A nanobody against a Tox-URI2 domain

The surface this nanobody covers is made of strands and loops beside a helix, and it is rich in lysine, arginine and asparagine. It belongs to a Tox-URI2 domain-containing protein from Bacillota, and the sequence shown may be just one domain of that protein. All structures and outcomes here are computed by a prediction model, not measured, and real binding may differ.

Target sequence: MHGNSKKSKKIHHGYEIYENGRGKKRIVKVGISGGKLNKNGSSPRANGQVNKWNKQAGYKKYSARVVKRNIRGRERALNWERGRSIAVRKAGGKMYRHSRP

Starting nanobody: QVQLQESGGGSVQPGGSLTLSCAASGYTISTYTMGWFRQAPGKENEGVAAILGGGGTTTYADSVKGRFTISRDNAKDTVYLRMNSLKPEDTAIYYCASDRYPYDPGSPFDYWGQGTQVTVSS

In silico complex, binder last:
């Protein structure tokens, strides 16, 4: 069963990607993945995105953190992501790297 | 408990040099990414330079490449920012920062110093 199917029962995690800086966290994207976490608890999906964007920027501009674990199935994970993105925007976050609503 | 303390700020004329220091206590810095950030009045916080844990790879914002050098002395748990050819645009409060998880290049900067003022004016 493919991990991107809405019907997938795969365990998912939710992550946030930040623009690094002092002060209030600046969330630029929220995301989910059905992939396994690394040994240190980090997300391979989020780390890949951060690495690509930092290479483009030429310095460590972005970082990521897993903020929700053990989400059963992709539908629940997408619901979590939607709820999180709404909350971040309501608090004034720009989320300029986030493509879903 | 982790603490970062910057020093070495001050006032210089354009073209001058300063070296900032950041002393770490409560942990050994060799495996963590250390970074320098700055904030000028009325401006957003921006990254200046970082030195990765382990191998010590350095990165720089385009605005400071060729002028600033980040380095680390693991024996003293101290990170440095050597700033040459300073311009008025470099005027800011400079902050030292550290990530929290060793050998994790995606990890956020969770620990921050209180800052040291650098002023470049004639």
């Amino acid at each position: 069963m493919h991990g991107n199917s809405k019907k997938s029962k795969k365990i998912h995690h939710g992550y946030e990607i930040y623009e690094n800086g002092r002060g209030k966290k600046r969330i630029v994207k929220v995301g989910i993945s059905g992939g396994k976490l690394n040994k240190n608890g980090s997300s391979p999906r989020a780390n890949g995105q951060v690495n690509k964007w930092n290479k483009q920027a030429g310095y460590k501009k972005y970082s990521a953190r897993v903020v929700k674990r053990n989400i059963r199935g992709r539908e629940r994970a997408l619901n979590w992501e939607r709820g999180r993105s709404i909350a971040v925007r309501k608090a004034g976050g720009k989320m300029y790297r986030h493509s879903r609503p | 408990q982790v603490q970062l303390q910057e020093s070495g700020g001050g006032s210089v004329q354009p073209g001058g040099s300063l070296t900032l220091s950041c002393a770490a206590s409560g942990y050994t810095i060799s495996t963590y990414t250390m970074g320098w950030f700055r904030q000028a009045p009325g401006k957003e916080n921006e990254g200046v330079a970082a030195i990765l844990g382990g191998g010590g790879t350095t990165t720089y914002a385009d605005s400071v490449k060729g002028r600033f050098t980040i380095s680390r002395d693991n024996a003293k748990d101290t990170v440095y920012l050597r700033m040459n050819s300073l311009k008025p645009e470099d005027t800011a409060i400079y902050y030292c920062a550290s990530d929290r998880y060793p050998y994790d290049p995606g990890s956020p900067f969770d620990y921050w110093g209180q800052g040291t003022q650098v002023t470049v004016s004639s």

Residues are numbered sequentially along each chain, without an antibody numbering scheme. At the start, the binder's CDR3 loop lies along target Asn20, Lys60, Ala64 and Arg65, its CDR2 meets target Tyr59, and its framework covers target Asn20 to Arg22. Each variant is made from the current lead, the best design so far, and compared with it.

1. What does p.Pro105Trp do in CDR3? The variant is predicted to bind more weakly. Binder Trp105 keeps the backbone hydrogen bond that proline makes to target Lys60 and adds contact with target Asn54, while binder Asn45 no longer rests against target Arg22. The larger ring may not repay the loss of proline's rigidity, though the contacts leave the cause open.

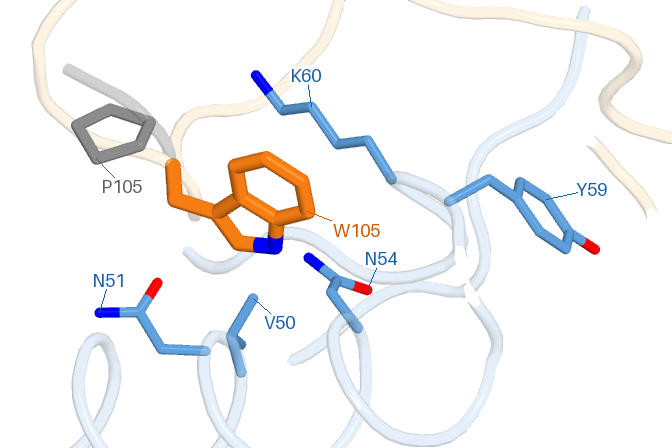
The p.Pro105Trp site near target Asn54 and Lys60, with the old side chain gray, the new one orange and target residues blue. Only one of the repeated predictions is pictured each time, with dashes for its possible hydrogen bonds; the text goes by what most predictions agree on, which may be fewer bonds.

2. How do p.Ser107Ala and p.Asp110Leu fare together in CDR3? They are expected to reduce affinity sharply, and no reliable complex emerges. In the lead, binder Ser107 bonds through its backbone to target Lys60, and binder Asp110 forms a salt bridge with target Arg65. Alanine retains that backbone, whereas leucine cannot pair with a charge. The lost acid is thus the likelier cause, but the pair cannot prove it.

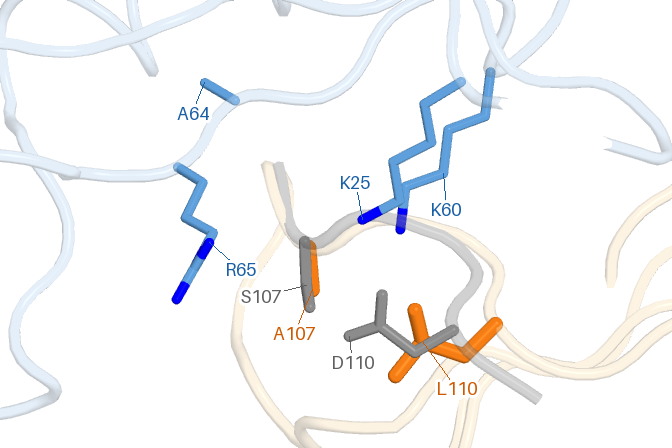
The p.Ser107Ala and p.Asp110Leu sites with target Lys25, Lys60, Ala64 and Arg65.

3. What follows from combining p.Arg100Lys and p.Pro108Trp in CDR3? Predicted binding is much worse, with no dependable placement on the target. Binder Arg100 has no stable contact in the lead, while Pro108 sits against target Arg65. Tryptophan could crowd that spot or loosen the loop, although an effect of the lysine cannot be excluded.

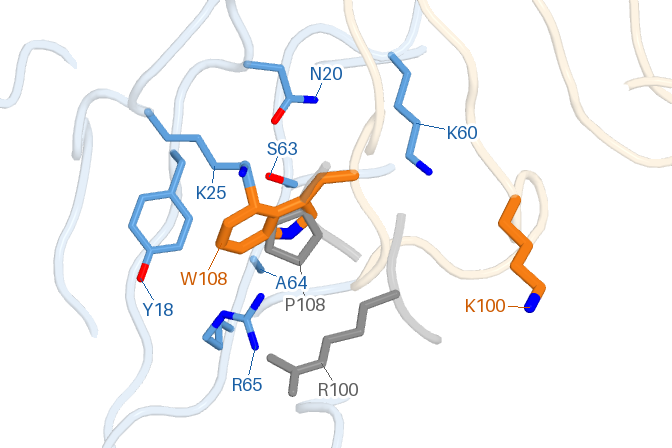
The p.Arg100Lys and p.Pro108Trp sites with target Tyr18, Lys60, Ser63 and Arg65.

4. What about the CDR3 pair p.Asp104Lys and p.Pro108Val? This variant is predicted to bind far more weakly, and its position is uncertain. Binder Asp104 only grazes target Asn40, Ser42, Asn47 and Lys60, but lysine brings positive charge toward an already positive surface. Valine also removes the proline ring beside target Arg65. Either change could be responsible.

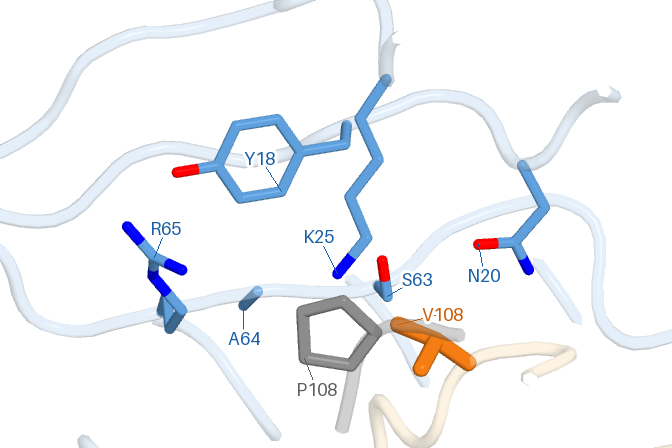
The p.Pro108Val site with target Tyr18, Ser63, Ala64 and Arg65.

5. How does p.Asp104Tyr compare? Predicted affinity is essentially unchanged, so the lead stays. Binder Tyr104 lies against target Ser42 and Asn47, which aspartate only brushes. Elsewhere, binder Thr33 reaches target Lys60, while binder Asp99 loses its salt bridge to that lysine. Gains and losses may cancel, and position 104 appears to tolerate a large neutral side chain.

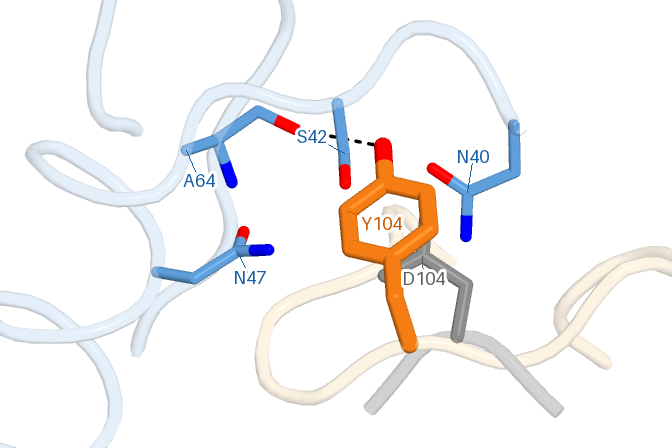
The p.Asp104Tyr site with target Asn40, Ser42 and Asn47.

6. What is the effect of p.Asp104Thr with p.Asp110Ala? A large drop in affinity is expected, and the model finds no convincing arrangement. Both substitutions remove an acid from CDR3, but only Asp110 has a salt bridge to lose, with target Arg65. Since position 104 accepts tyrosine, suspicion falls mainly on position 110.

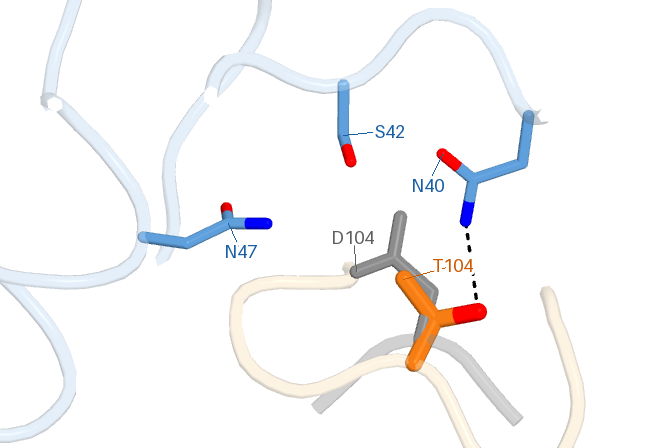
The p.Asp104Thr site with target Asn40, Ser42 and Asn47.

7. What happens with p.Phe109Pro in CDR3? The nanobody is predicted to bind much worse and has no trustworthy binding position. Binder Phe109 rests against target Asn20 and Lys60 in the lead. Proline removes that broad aromatic surface and restricts the backbone next to Pro108, and either could unseat the loop.

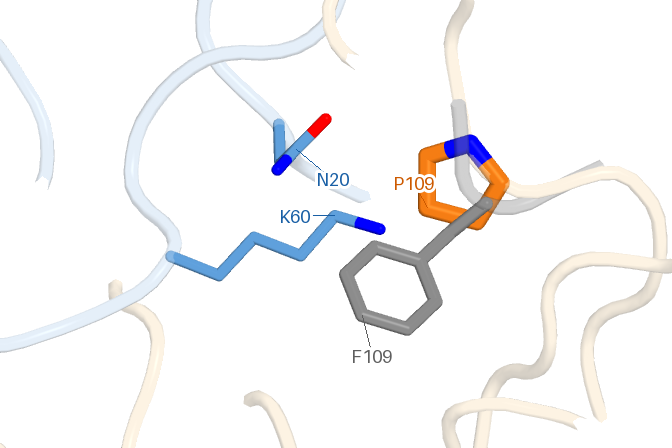
The p.Phe109Pro variant laid onto the earlier design's pose, with target Asn20 and Lys60.

8. Where do p.Thr59Glu in CDR2 and p.Asp110Ile in CDR3 leave the design? They are expected to reduce affinity greatly, leaving the complex unresolved. Glutamate puts a charge where binder Thr59 meets target Tyr59, and isoleucine cannot keep the salt bridge to target Arg65. The effects are entangled, but every variant so far that lacks the acid at 110 has a far poorer prediction.

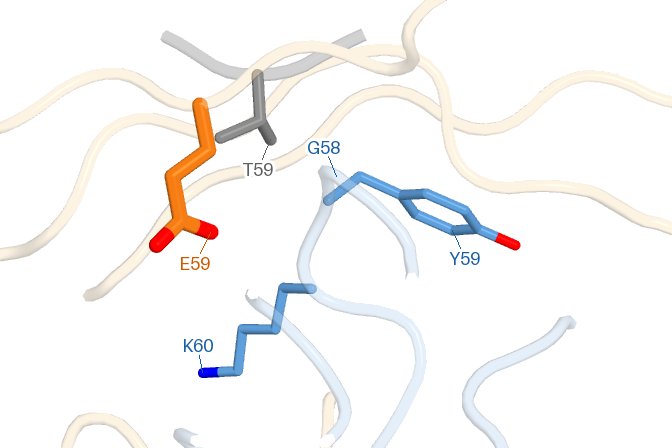
The p.Thr59Glu site with target Gly58, Tyr59 and Lys60.

9. What comes of p.Ala50Val in CDR2 with p.Gly106Asn in CDR3? The variant is predicted to bind far more tightly, and both substitutions enter the current lead. Binder Val50 reaches target Lys60, where alanine has no steady contact. Binder Asn106 keeps glycine's backbone bond to target Ala64, while its new side chain hydrogen-bonds to target Asn47 and Asn51 and touches target Val50 on the helix. An amide can both donate and accept hydrogen bonds, which suits these asparagines. Binder Asp110 also gains a salt bridge to target Lys25, although Asp99 loses its own to target Lys60. The credit cannot be divided between the two substitutions.

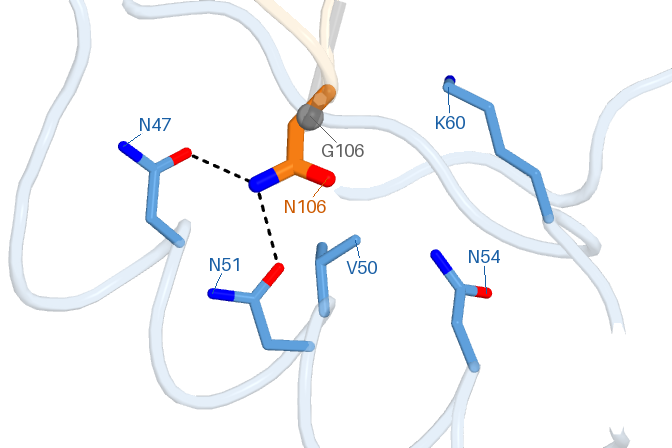
The p.Gly106Asn site with target Asn47, Val50, Asn51 and Asn54.

10. How does the new lead respond to p.Asp110Ser? It is predicted to bind far more weakly, with no credible docking position. Binder Asp110 pairs with target Lys25 and Arg65, and serine is polar but uncharged. This single substitution isolates the position and suggests that polarity alone is insufficient beside these basic residues.

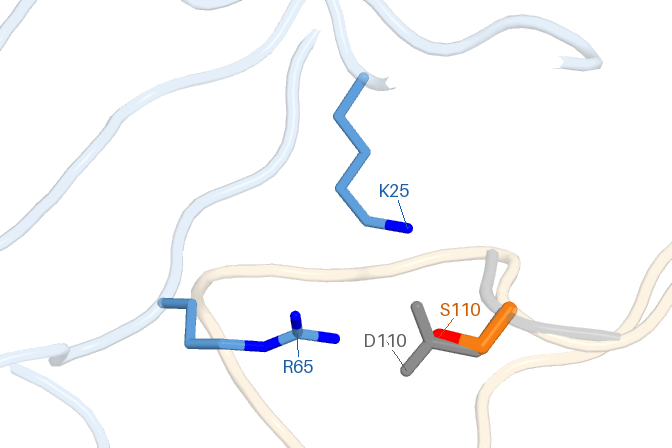
The p.Asp110Ser variant laid onto the earlier design's pose, with target Lys25 and Arg65.

11. What does p.Phe109Ser do? It is expected to reduce affinity substantially. Binder Ser109 loses phenylalanine's contact with target Asn20 and only skims target Lys60. The nanobody shifts, with its Phe37 and Val50 moving from target Asn20 and Lys60 to target Tyr59. Serine imposes none of proline's backbone restriction, so the missing ring is a plausible cause for both variants.

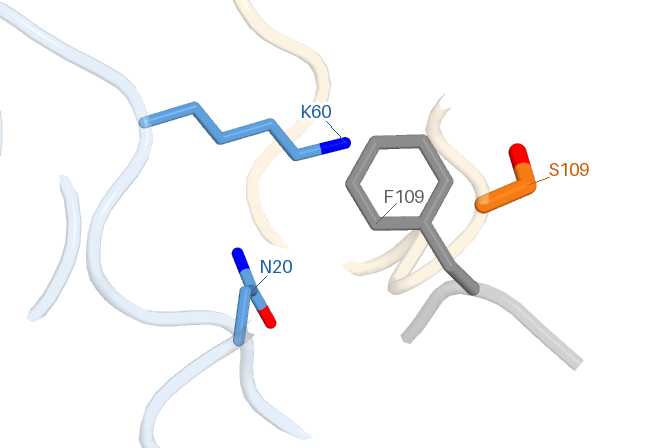
The p.Phe109Ser site with target Asn20 and Lys60.

12. What is the result of p.Asp110Glu? The variant is predicted to bind about as well as the lead, which is retained. Binder Glu110 holds no steady target contact, despite replacing the salt bridges to target Lys25 and Arg65, so direct contacts do not explain the result. Set beside serine, it suggests that negative charge here matters more than exact pairing.

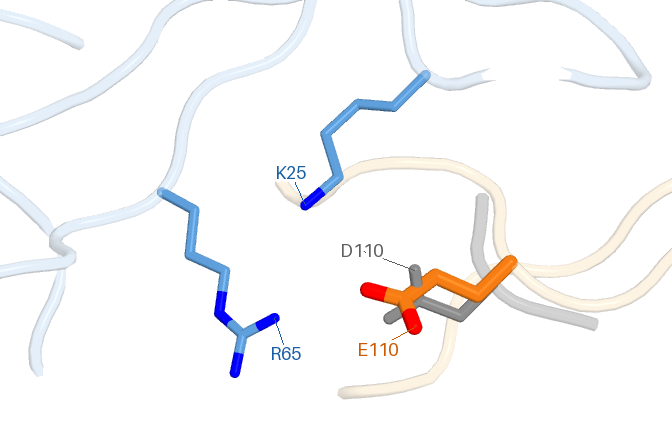
The p.Asp110Glu site with target Lys25 and Arg65.

13. How does p.Asn106Leu perform? Predicted binding is much weaker. Binder Leu106 lies against target Ser42, giving up the hydrogen bonds to target Asn47 and Asn51, the contact with target Val50 and the backbone bond to target Ala64. The nanobody shifts, and its own Val50 leaves target Lys60. Leucine is close to asparagine in size, so the amide's hydrogen bonding is probably what suits this site.

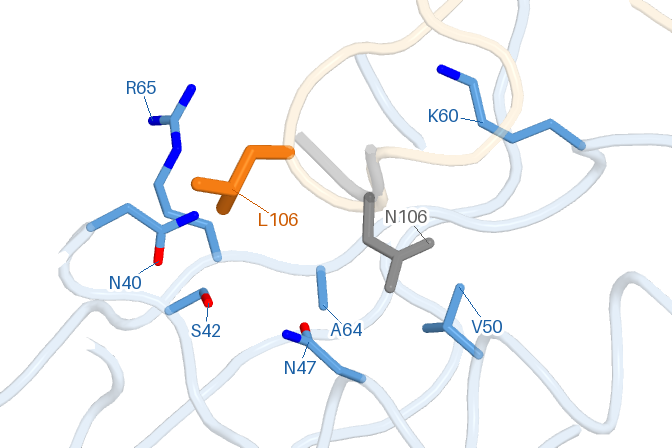
The p.Asn106Leu site with target Ser42, Asn47, Val50 and Ala64.

14. What happens when p.Arg100Tyr accompanies p.Phe109Lys? The variant is predicted to bind far worse and cannot be placed with confidence. Binder Arg100 makes only a glancing contact with target Arg65, whereas lysine at 109 replaces the ring beside target Asn20 and Lys60 with a positive charge. Earlier results at 109 could account for the loss, leaving tyrosine's effect unknown.

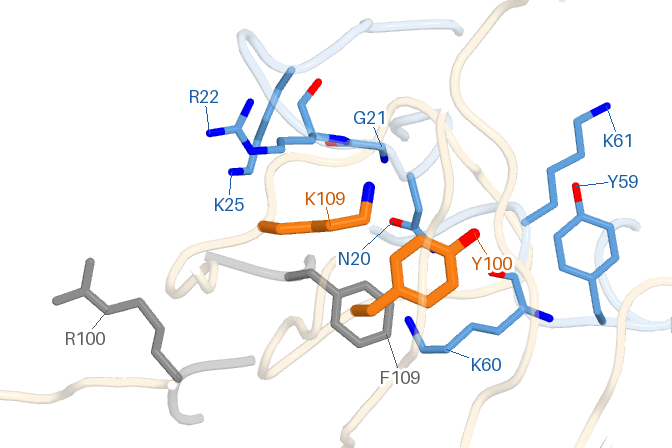
The p.Arg100Tyr and p.Phe109Lys variant laid onto the earlier design's pose, with target Asn20, Lys25, Tyr59 and Lys60.

15. What does p.Ser107Met bring? It is expected to reduce affinity. In the current lead, binder Ser107 lightly brushes target Lys60, Ser63 and Ala64. Met107 makes a backbone hydrogen bond to target Lys60, but the nanobody shifts, pulling its Phe37 from target Asn20 and its Val50 from target Lys60. The longer side chain may not fit the lead's arrangement.

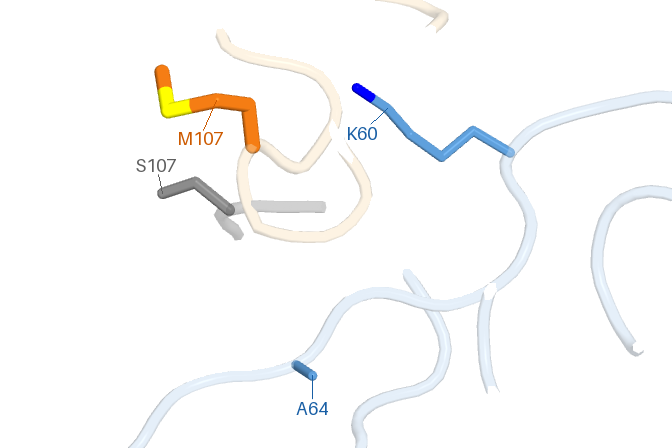
The p.Ser107Met site with target Lys60 and Ala64.

16. How does p.Asp104Val fare? It is expected to enhance affinity, and the variant becomes the current lead. Binder Val104 settles against target Asn40, where aspartate only grazes target Asn40 and Ser42. Binder Thr59 also reaches target Lys60, while Pro105 loses its backbone bond to that lysine. Since tyrosine makes no predicted difference on the earlier lead, the benefit may come from valine's compact fit more than from removing the charge.

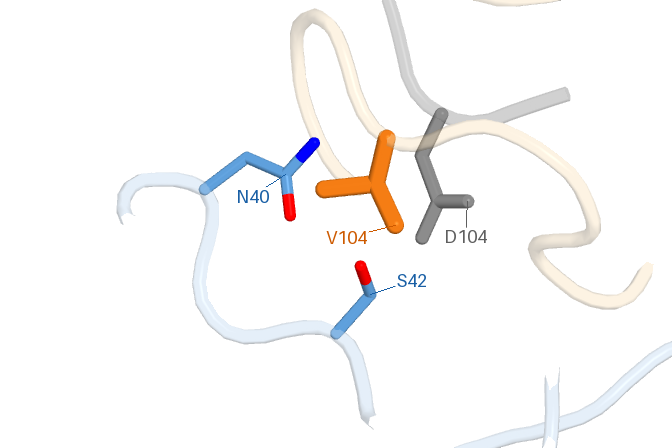
The p.Asp104Val site with target Asn40 and Ser42.

17. What is the effect of p.Pro108Asn? The variant is predicted to bind much more weakly. Binder Pro108 now nestles against target Tyr18, Ser63 and Arg65. Asparagine keeps the Tyr18 contact and hydrogen-bonds to Ser63, but loses Arg65. In the framework, binder Glu44 trades target Lys61 for Arg26, and binder Glu46 leaves target Tyr59. The new hydrogen bond apparently cannot replace proline's fit and rigidity.

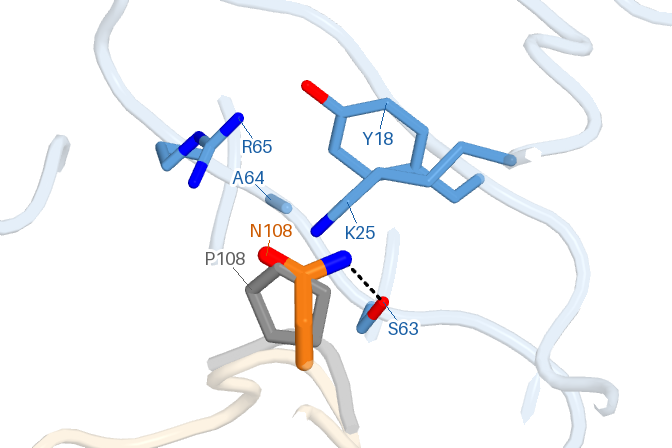
The p.Pro108Asn site with target Tyr18, Ser63 and Arg65.

18. And p.Pro108Asn together with p.Tyr101Asp, also in CDR3? Predicted binding is worse than the lead's, though by less than with p.Pro108Asn alone. Binder Asp101 loses tyrosine's contact with target Arg65 and finds no stable partner. Binder Asn108 touches target Tyr18 and now hydrogen-bonds to Arg65, and the same framework changes recur. That bond, or extra negative charge near a basic surface, may soften the loss.

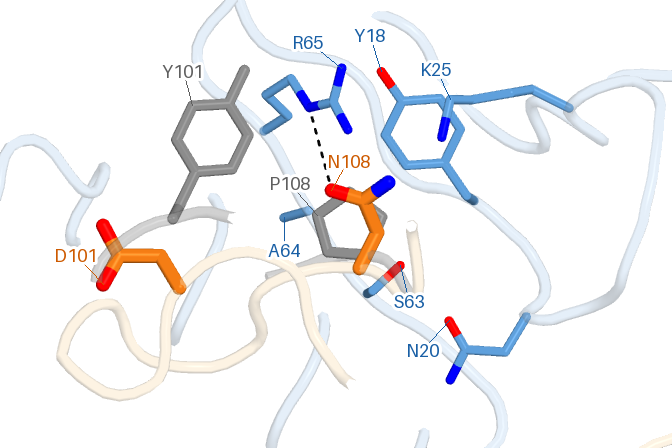
The p.Tyr101Asp and p.Pro108Asn sites with target Tyr18, Ser63 and Arg65.

19. What does p.Tyr101Asp do alongside p.Val104Asp? Predicted affinity is about level with the lead, which stays. Binder Asp101 leaves target Arg65 and only skims Asn40, while binder Asp104 trades valine's close contact with target Asn40 for light touches there and at Ser42 and Asn47. The same framework changes appear again, so they alone are unlikely to explain the previous two losses. The charge of Asp101 might offset the loss of valine, but the contacts do not show why the result is even.

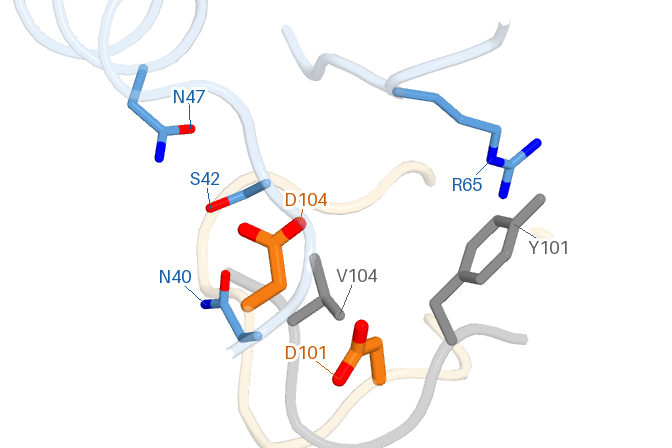
The p.Tyr101Asp and p.Val104Asp sites with target Asn40, Ser42, Asn47 and Arg65.

The best design overall is variant 16, carrying p.Ala50Val, p.Asp104Val and p.Gly106Asn. It is predicted to bind far more tightly than the starting nanobody, with a confidently modelled interface.

Final nanobody: QVQLQESGGGSVQPGGSLTLSCAASGYTISTYTMGWFRQAPGKENEGVAVILGGGGTTTYADSVKGRFTISRDNAKDTVYLRMNSLKPEDTAIYYCASDRYPYVPNSPFDYWGQGTQVTVSS

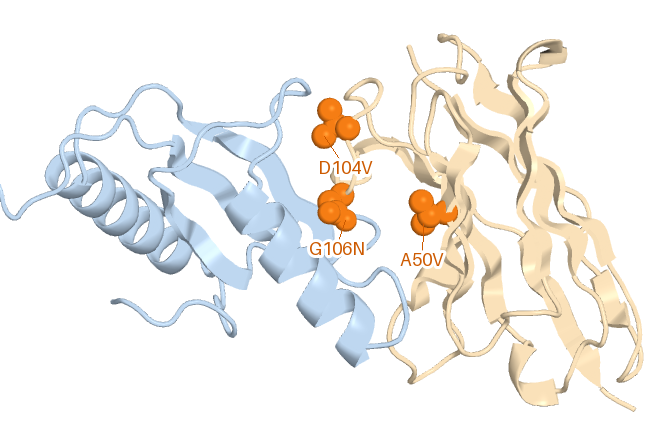
The whole final complex, with the target pale blue, the binder pale orange and the side chains that differ from the start as orange spheres.

For this target, the predictions favor an interface carried by CDR3. They favor asparagine at binder position 106, bonding to target Asn47 and Asn51, and proline at 108, against target Tyr18, Ser63 and Arg65. Position 109 does best with phenylalanine beside target Asn20, and 110 needs an acid, aspartate or glutamate, near target Lys25 and Arg65. Compact valines suit binder position 104, by target Asn40, and position 50, by target Lys60, though the latter is never tested alone. The framework completes the footprint over target Asn20 to Arg22 and Gly58 to Lys61.

The predictions argue against neutralizing binder position 110, replacing the rings at 108 or 109, putting leucine at 106, or adding bulk such as tryptophan at 105 or methionine at 107. In those last two cases, a new contact comes with weaker predicted binding, so an added interaction should be weighed against what it displaces.